# Antibody Fv mutations against a bacterial ferredoxin family protein

Target, a bacterial ferredoxin family protein: MITRVDPQRCTGCGTCQEVCPLDVLRLDGKEKKAVIRYPEDCQTCFVCELECPAGAITVGPFRKERPRIMD

Starting Fv (heavy chain H: and light chain L:, each numbered sequentially): VH: EVQLVQSGAEVKKPGSSVKVSCKASGYSSSLYLVHWVRQAPGQSLEWIGYILTIIGRTDYNQKFKNRATLTVDNPTNTAYMELSSLRSEDTAFYYCVNRHRGPSYWGQGTLVTVSS VL: DIQLTQSPSTLSASVGDRVTITCRASESLNESRQNRLTWFQQKPGKAPKLLMYAVDRLGSGVPSRFSGSGSGTEFTLTISSLQPDDFATYYCQQSLRSISSFGQGTKVEVK

All structures and binding outcomes here are computed predictions, not measurements.

## Round 1: H:p.Leu52Val, L:p.Asn30Gly, L:p.Arg33Gly

H:Leu52 rests against target Pro21 and Cys45. In CDR-L1, L:Asn30 has no stable contact, while L:Arg33 pairs with target Asp41, touches Tyr38 and hydrogen-bonds through its backbone to Arg26.

The variant comes out behind the starting design in the prediction. It has no reliable pose; lost side-chain contacts or a floppier loop could be responsible.

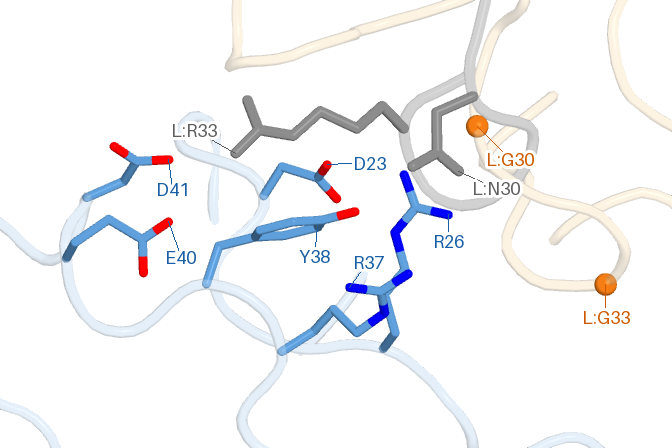
L:p.Arg33Gly and L:p.Asn30Gly overlaid on the earlier pose near target Arg26, Tyr38 and Asp41, with old side chains gray, new ones orange and target residues blue. Throughout, dashed lines are the polar contacts of just the one model drawn; the text follows the consensus of the predictions, so the two can differ.

## Round 2: L:p.Asn35Phe

L:Asn35, in CDR-L1, only grazes target Arg26. Phenylalanine here is predicted to be very harmful. The model cannot place the variant with confidence, and so faint an original contact does not explain the loss.

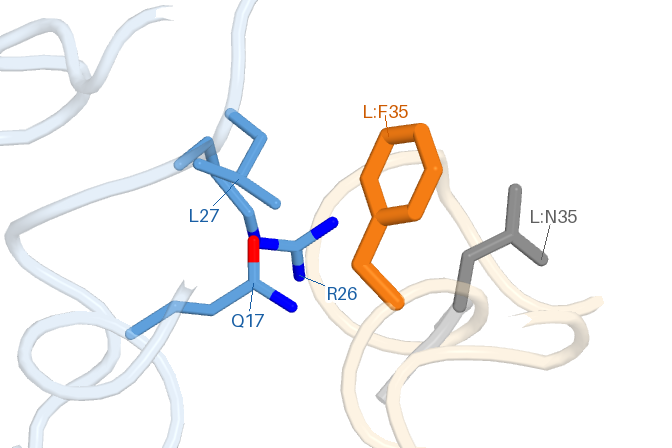
L:p.Asn35Phe overlaid on the earlier pose near target Gln17, Arg26 and Leu27.

## Round 3: H:p.Leu52Phe, H:p.Arg101Gly, L:p.Arg33Ser

H:Leu52 meets target Pro21 and Cys45, and L:Arg33 meets target Arg26, Tyr38 and Asp41. H:Arg101, in CDR-H3, hydrogen-bonds with target Glu51 and the Leu50 backbone.

This combination underperforms the running best in silico. No dependable pose emerges. Removing arginines beside acidic residues may hurt, but the effects cannot be separated.

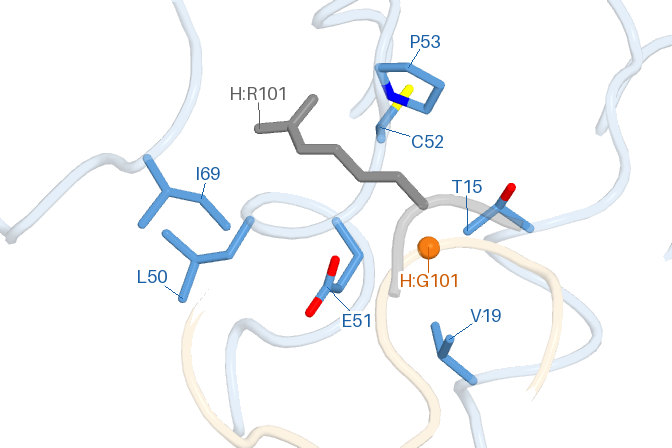
H:p.Arg101Gly overlaid on the earlier pose near target Leu50 and Glu51.

## Round 4: L:p.Ser32Gln, L:p.Arg36Trp, L:p.Arg97Val

The L:Ser32 backbone hydrogen-bonds to target Arg26, and L:Arg36 to the target backbone at Gln17 and Cys20. L:Arg97, in CDR-L3, forms a salt bridge with target Asp41.

The result is expected to be a much weaker binder. Its placement is uncertain, plausibly because tryptophan and valine cannot reproduce the arginines' polar contacts.

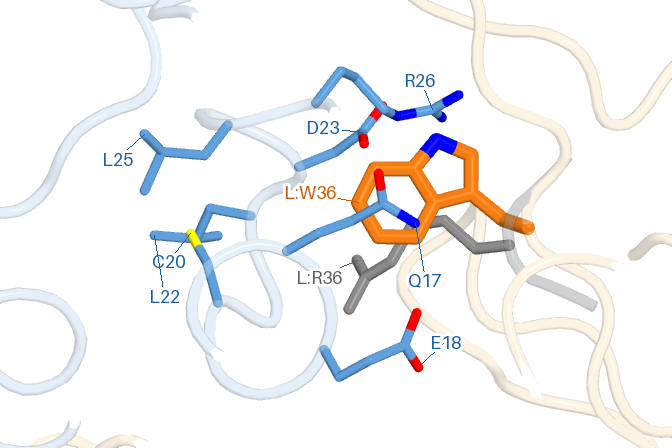
L:p.Arg36Trp overlaid on the earlier pose near target Gln17, Cys20 and Asp23.

## Round 5: L:p.Arg33Phe, L:p.Arg57Gln, L:p.Arg97Leu

L:Arg33 and L:Arg97 both pair with target Asp41. L:Arg57, in CDR-L2, lies against target Leu27 and hydrogen-bonds to the Gly12 backbone.

By the model, this variant is far less likely to bind. It finds no convincing pose. Each mutation removes a positive charge, which probably suits this largely acidic site poorly.

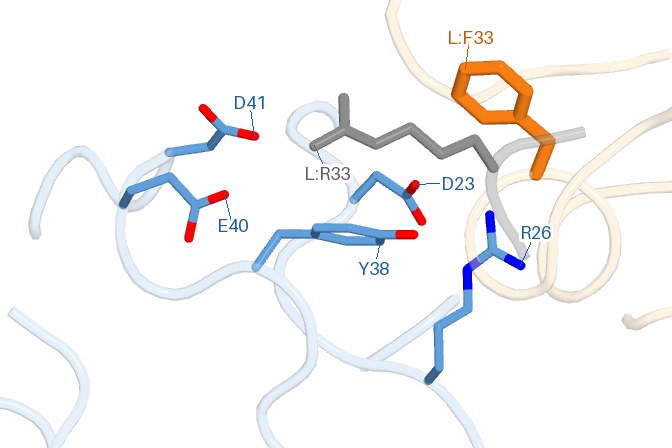
L:p.Arg33Phe overlaid on the earlier pose near target Tyr38 and Asp41.

## Round 6: H:p.Arg57Ile, L:p.Ser32Arg, L:p.Arg97Tyr

H:Arg57, in CDR-H2, touches target Gln43, L:Ser32 bonds to target Arg26, and L:Arg97 pairs with target Asp41.

The prediction puts the variant far behind, with its pose unresolved. Losing the L:Arg97 salt bridge is a possible cause, though the other mutations may contribute.

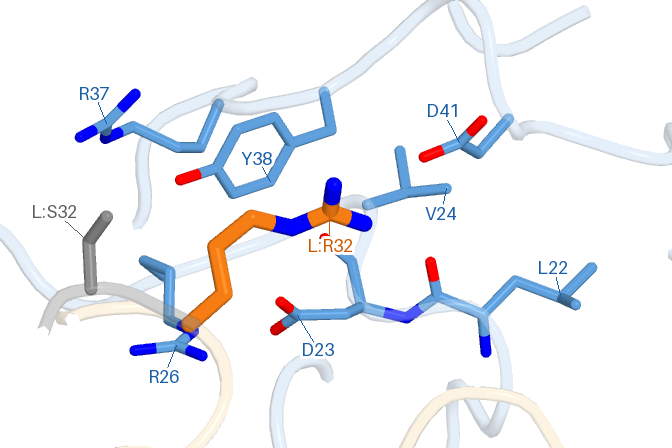
L:p.Ser32Arg overlaid on the earlier pose near target Asp23, Arg26 and Tyr38.

## Round 7: H:p.Arg99Lys, H:p.His100Lys, L:p.Asn35Tyr

In CDR-H3, H:Arg99 pairs with target Glu18 and touches Val19, while H:His100 hydrogen-bonds to target Glu51. L:Asn35 brushes target Arg26.

The variant outperforms the starting design in silico and becomes the running best, carrying all three mutations forward.

H:Lys99 keeps the salt bridge to target Glu18, and both H:Lys100 and H:Arg101 now form salt bridges with target Glu51. The L:Tyr35 backbone bonds to target Gln17, while L:Arg33 loses target Tyr38 and Asp41. Lysine is more reliably charged than histidine, so better pairing with target Glu51 may explain the gain, although no mutation is isolated. Tyrosine's presence also argues against ring size alone explaining round 2.

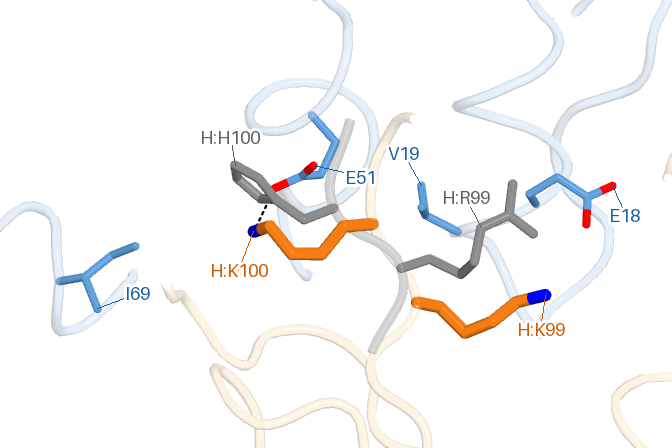
H:p.Arg99Lys and H:p.His100Lys with target Glu18, Val19 and Glu51.

## Round 8: H:p.Ile54Thr, H:p.Asp59Ser, L:p.Arg57Thr

H:Ile54 skims target Cys45, Leu50 and Ile69, and H:Asp59 skims target Leu22. L:Arg57 contacts target Gly12 and Leu27, close to the like-charged Lys32.

Together these mutations are predicted to be very harmful. No trustworthy pose results. Any relief of charge repulsion seems outweighed, perhaps by lost arginine contacts or a more polar CDR-H2.

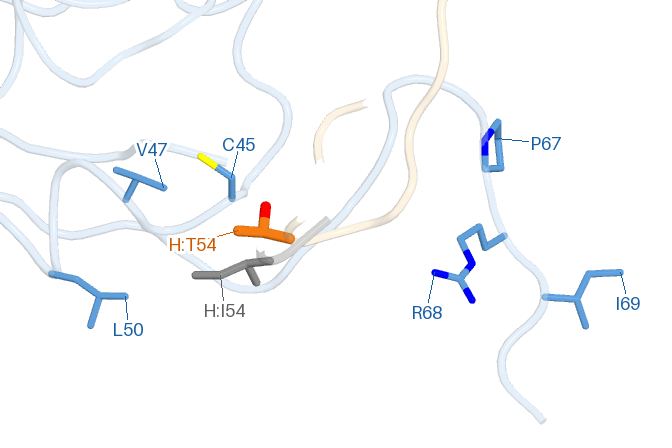
H:p.Ile54Thr with target Cys45, Leu50 and Ile69.

## Round 9: H:p.Ile55Tyr

H:Ile55, in CDR-H2, sits against target Gln43 and Cys45. With tyrosine, the Fv is expected to be a much weaker binder. Its contacts cannot be assigned, but the long ring may not fit where compact isoleucine does.

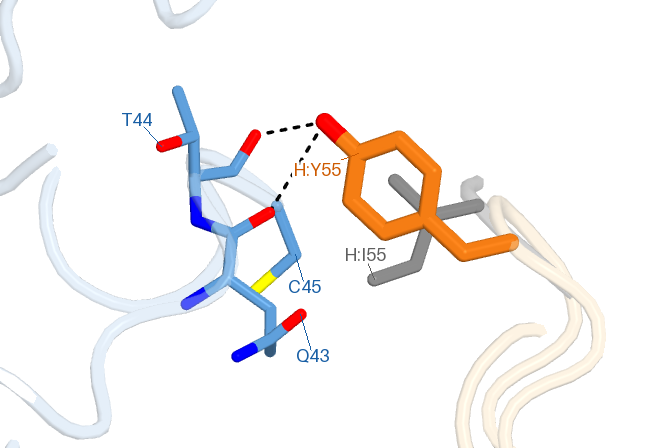
H:p.Ile55Tyr with target Gln43, Thr44 and Cys45.

## Round 10: L:p.Arg57Pro

L:Arg57 reaches target Leu27 and the Gly12 backbone. Proline comes out far behind in the prediction, without a settled pose. It cannot donate the hydrogen bond and may also distort CDR-L2. Glutamine and threonine, tried in combinations, likewise lack arginine's reach.

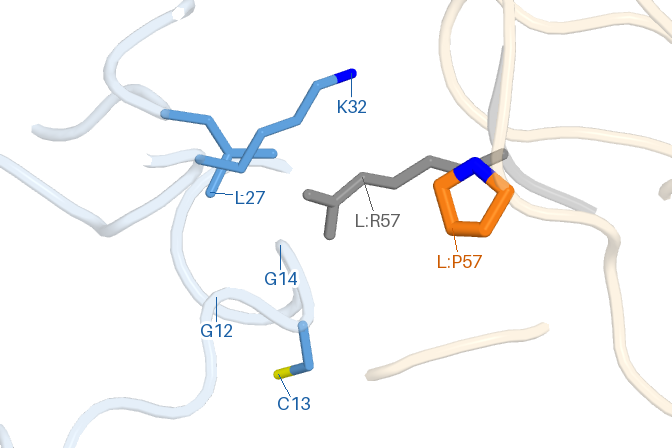
L:p.Arg57Pro overlaid on the earlier pose near target Gly12, Leu27 and Lys32.

## Round 11: H:p.Tyr32Pro

H:Tyr32, in CDR-H1, lies across target Val47, Leu50 and Glu51. The model rates the proline variant far less likely to bind and gives it no firm placement. Proline probably covers this partly hydrophobic patch poorly and may bend the loop.

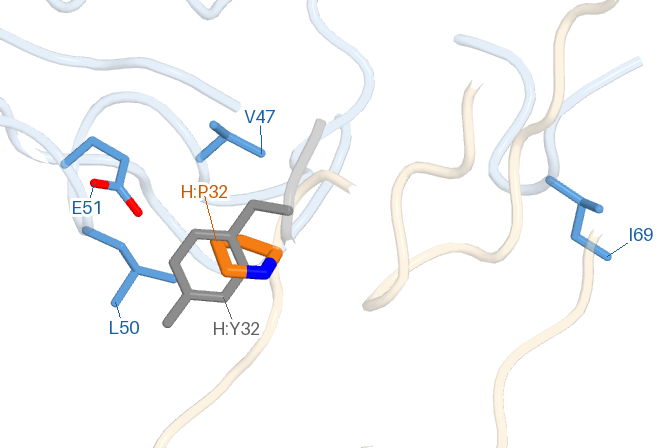
H:p.Tyr32Pro with target Val47, Leu50 and Glu51.

## Round 12: H:p.Tyr50Ile

H:Tyr50, in CDR-H2, presses against target Pro21. Isoleucine underperforms the running best in silico.

H:Ile50 hardly reaches the proline, and H:Arg101 loses its bond to the target Leu50 backbone. Added contacts elsewhere, with target Val47, Glu18 and Tyr38, do not compensate. Aromatic rings stack well on proline, which may favor tyrosine.

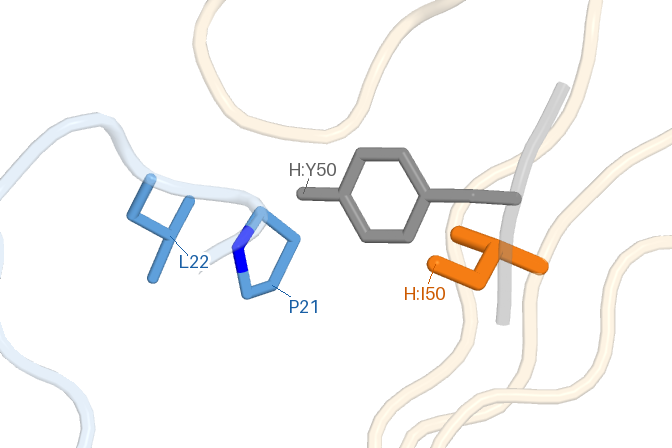
H:p.Tyr50Ile with target Pro21 and Leu22.

## Round 13: H:p.Ser104Asp

H:Ser104, in CDR-H3, has no persistent target contact. Aspartate is predicted to be helpful and joins the running best. It makes no steady contact either, so the contacts do not explain the gain; an effect on loop shape is possible.

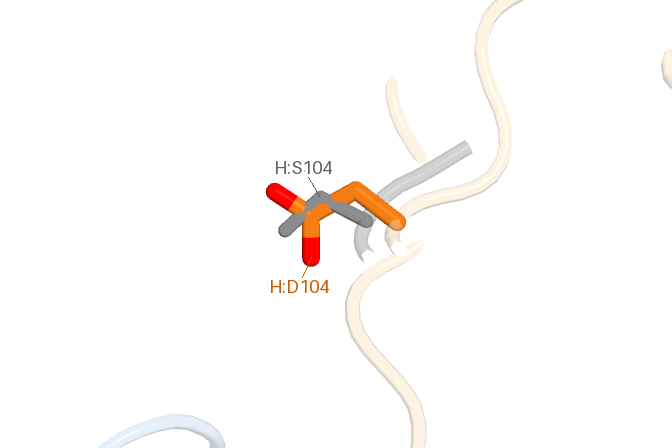
H:p.Ser104Asp, with no target residue close enough to draw.

## Round 14: H:p.Lys100Arg

H:Lys100 lies against target Glu51 in a salt bridge. Arginine comes out about level in the prediction, so lysine stays. Arginine makes the same contacts, suggesting that charge matters more here than exact shape.

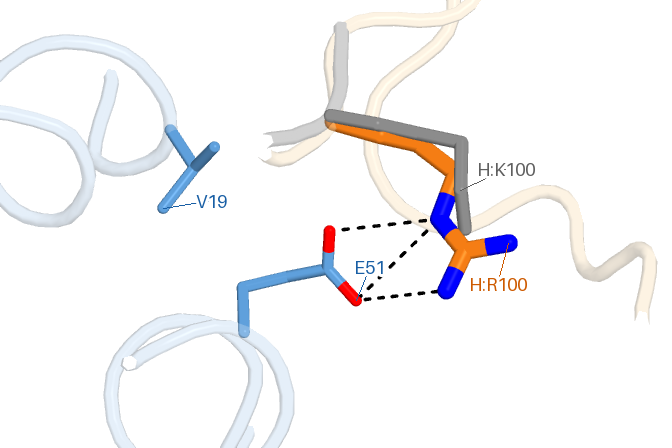
H:p.Lys100Arg with target Val19 and Glu51.

## Round 15: L:p.Arg97Tyr

L:Arg97 pairs with target Asp41. Tyrosine alone underperforms by a wide margin in silico, leaving the pose undetermined. A neutral ring cannot form the salt bridge, whose loss may also contribute in rounds 4 to 6.

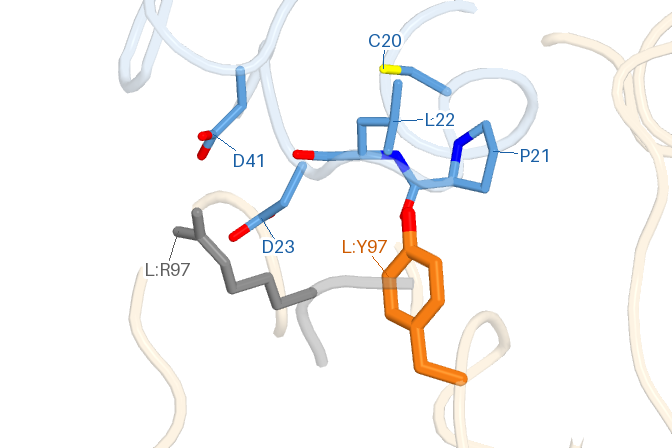
L:p.Arg97Tyr overlaid on the earlier pose near target Asp23 and Asp41.

## Round 16: L:p.Ser98Leu

L:Ser98, in CDR-L3, hydrogen-bonds to the target Pro21 backbone through both its backbone and its hydroxyl. Leucine is expected to give a much weaker binder. No clear pose forms, possibly because leucine lacks the hydroxyl and crowds this close approach.

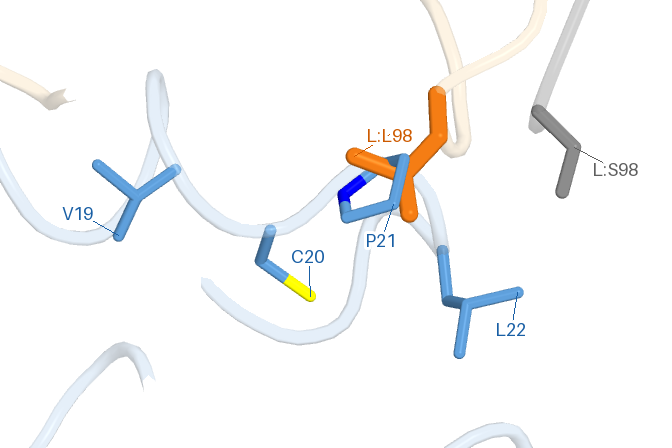
L:p.Ser98Leu overlaid on the earlier pose near target Pro21 and Leu22.

## Round 17: H:p.Arg57Phe, L:p.Tyr35Trp, L:p.Arg97Pro

In the running best, H:Arg57 touches target Leu22, L:Tyr35 grazes target Arg26, and L:Arg97 pairs with target Asp41.

The variant falls far behind in the prediction and cannot be placed reliably. Losing the salt bridge is again a likely contributor.

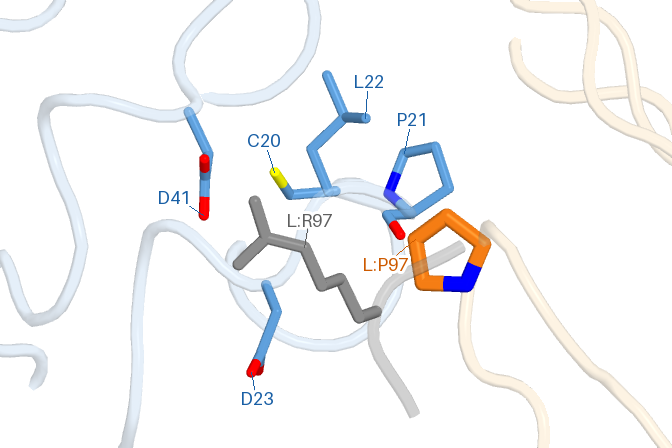
L:p.Arg97Pro overlaid on the earlier pose near target Asp23 and Asp41.

## Round 18: H:p.Leu52Gly

H:Leu52, in CDR-H2, nestles against target Pro21 and Cys45. Glycine is predicted to be very harmful. The pose is uncertain, but deleting the side chain probably leaves a hydrophobic gap. Valine and phenylalanine appear only in losing combinations, so a specific need for leucine is tentative.

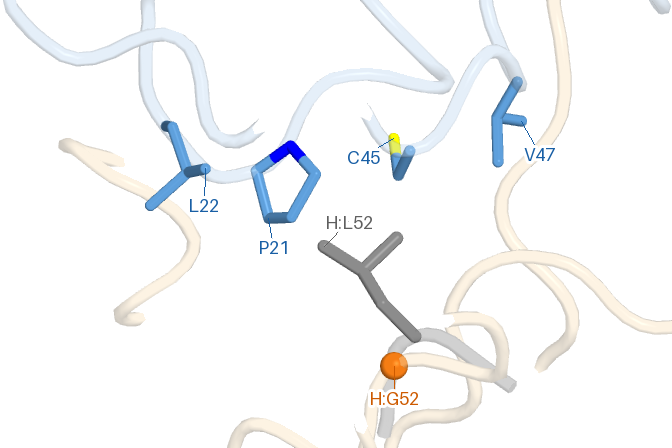
H:p.Leu52Gly overlaid on the earlier pose near target Pro21 and Cys45.

## Final design: H:p.Arg99Lys, H:p.His100Lys, H:p.Ser104Asp, L:p.Asn35Tyr

The overall best combines rounds 7 and 13: VH: EVQLVQSGAEVKKPGSSVKVSCKASGYSSSLYLVHWVRQAPGQSLEWIGYILTIIGRTDYNQKFKNRATLTVDNPTNTAYMELSSLRSEDTAFYYCVNKKRGPDYWGQGTLVTVSS VL: DIQLTQSPSTLSASVGDRVTITCRASESLNESRQYRLTWFQQKPGKAPKLLMYAVDRLGSGVPSRFSGSGSGTEFTLTISSLQPDDFATYYCQQSLRSISSFGQGTKVEVK

It comes out far ahead of the starting design in the prediction, with moderate confidence in the modelled interface.

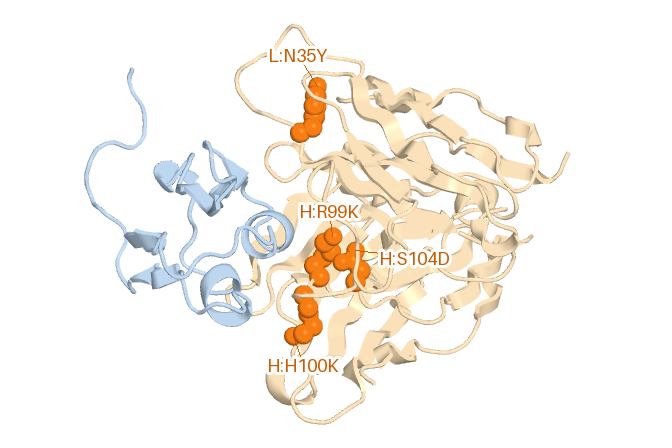
The final complex, with the target pale blue, the binder pale orange and side chains that differ from the start as orange spheres.

## What this target wants from a binder

The predictions favor positive side chains facing the target's acids: H:Lys99 at Glu18, lysine or arginine at H:100 beside Glu51, and L:Arg97 at Asp41. In the final model, L:Arg33 and L:Arg36 also pair with target Asp23, though neither is mutated alone.

They also favor fitted nonpolar contacts: aromatic H:Tyr32 over target Val47 and Leu50, aromatic H:Tyr50 on target Pro21, and aliphatic H:Leu52 and H:Ile55 around target Cys45. The target backbone appears to suit long L:Arg57 at Gly12 and small, polar L:Ser98 at Pro21. H:Asp104 is favored without steady contact.

The predictions argue against neutralizing L:Arg97, adding bulk at H:Ile55 or L:Ser98, shrinking H:Tyr50 or H:Leu52, putting proline at H:Tyr32 or L:Arg57, and placing phenylalanine at L:35.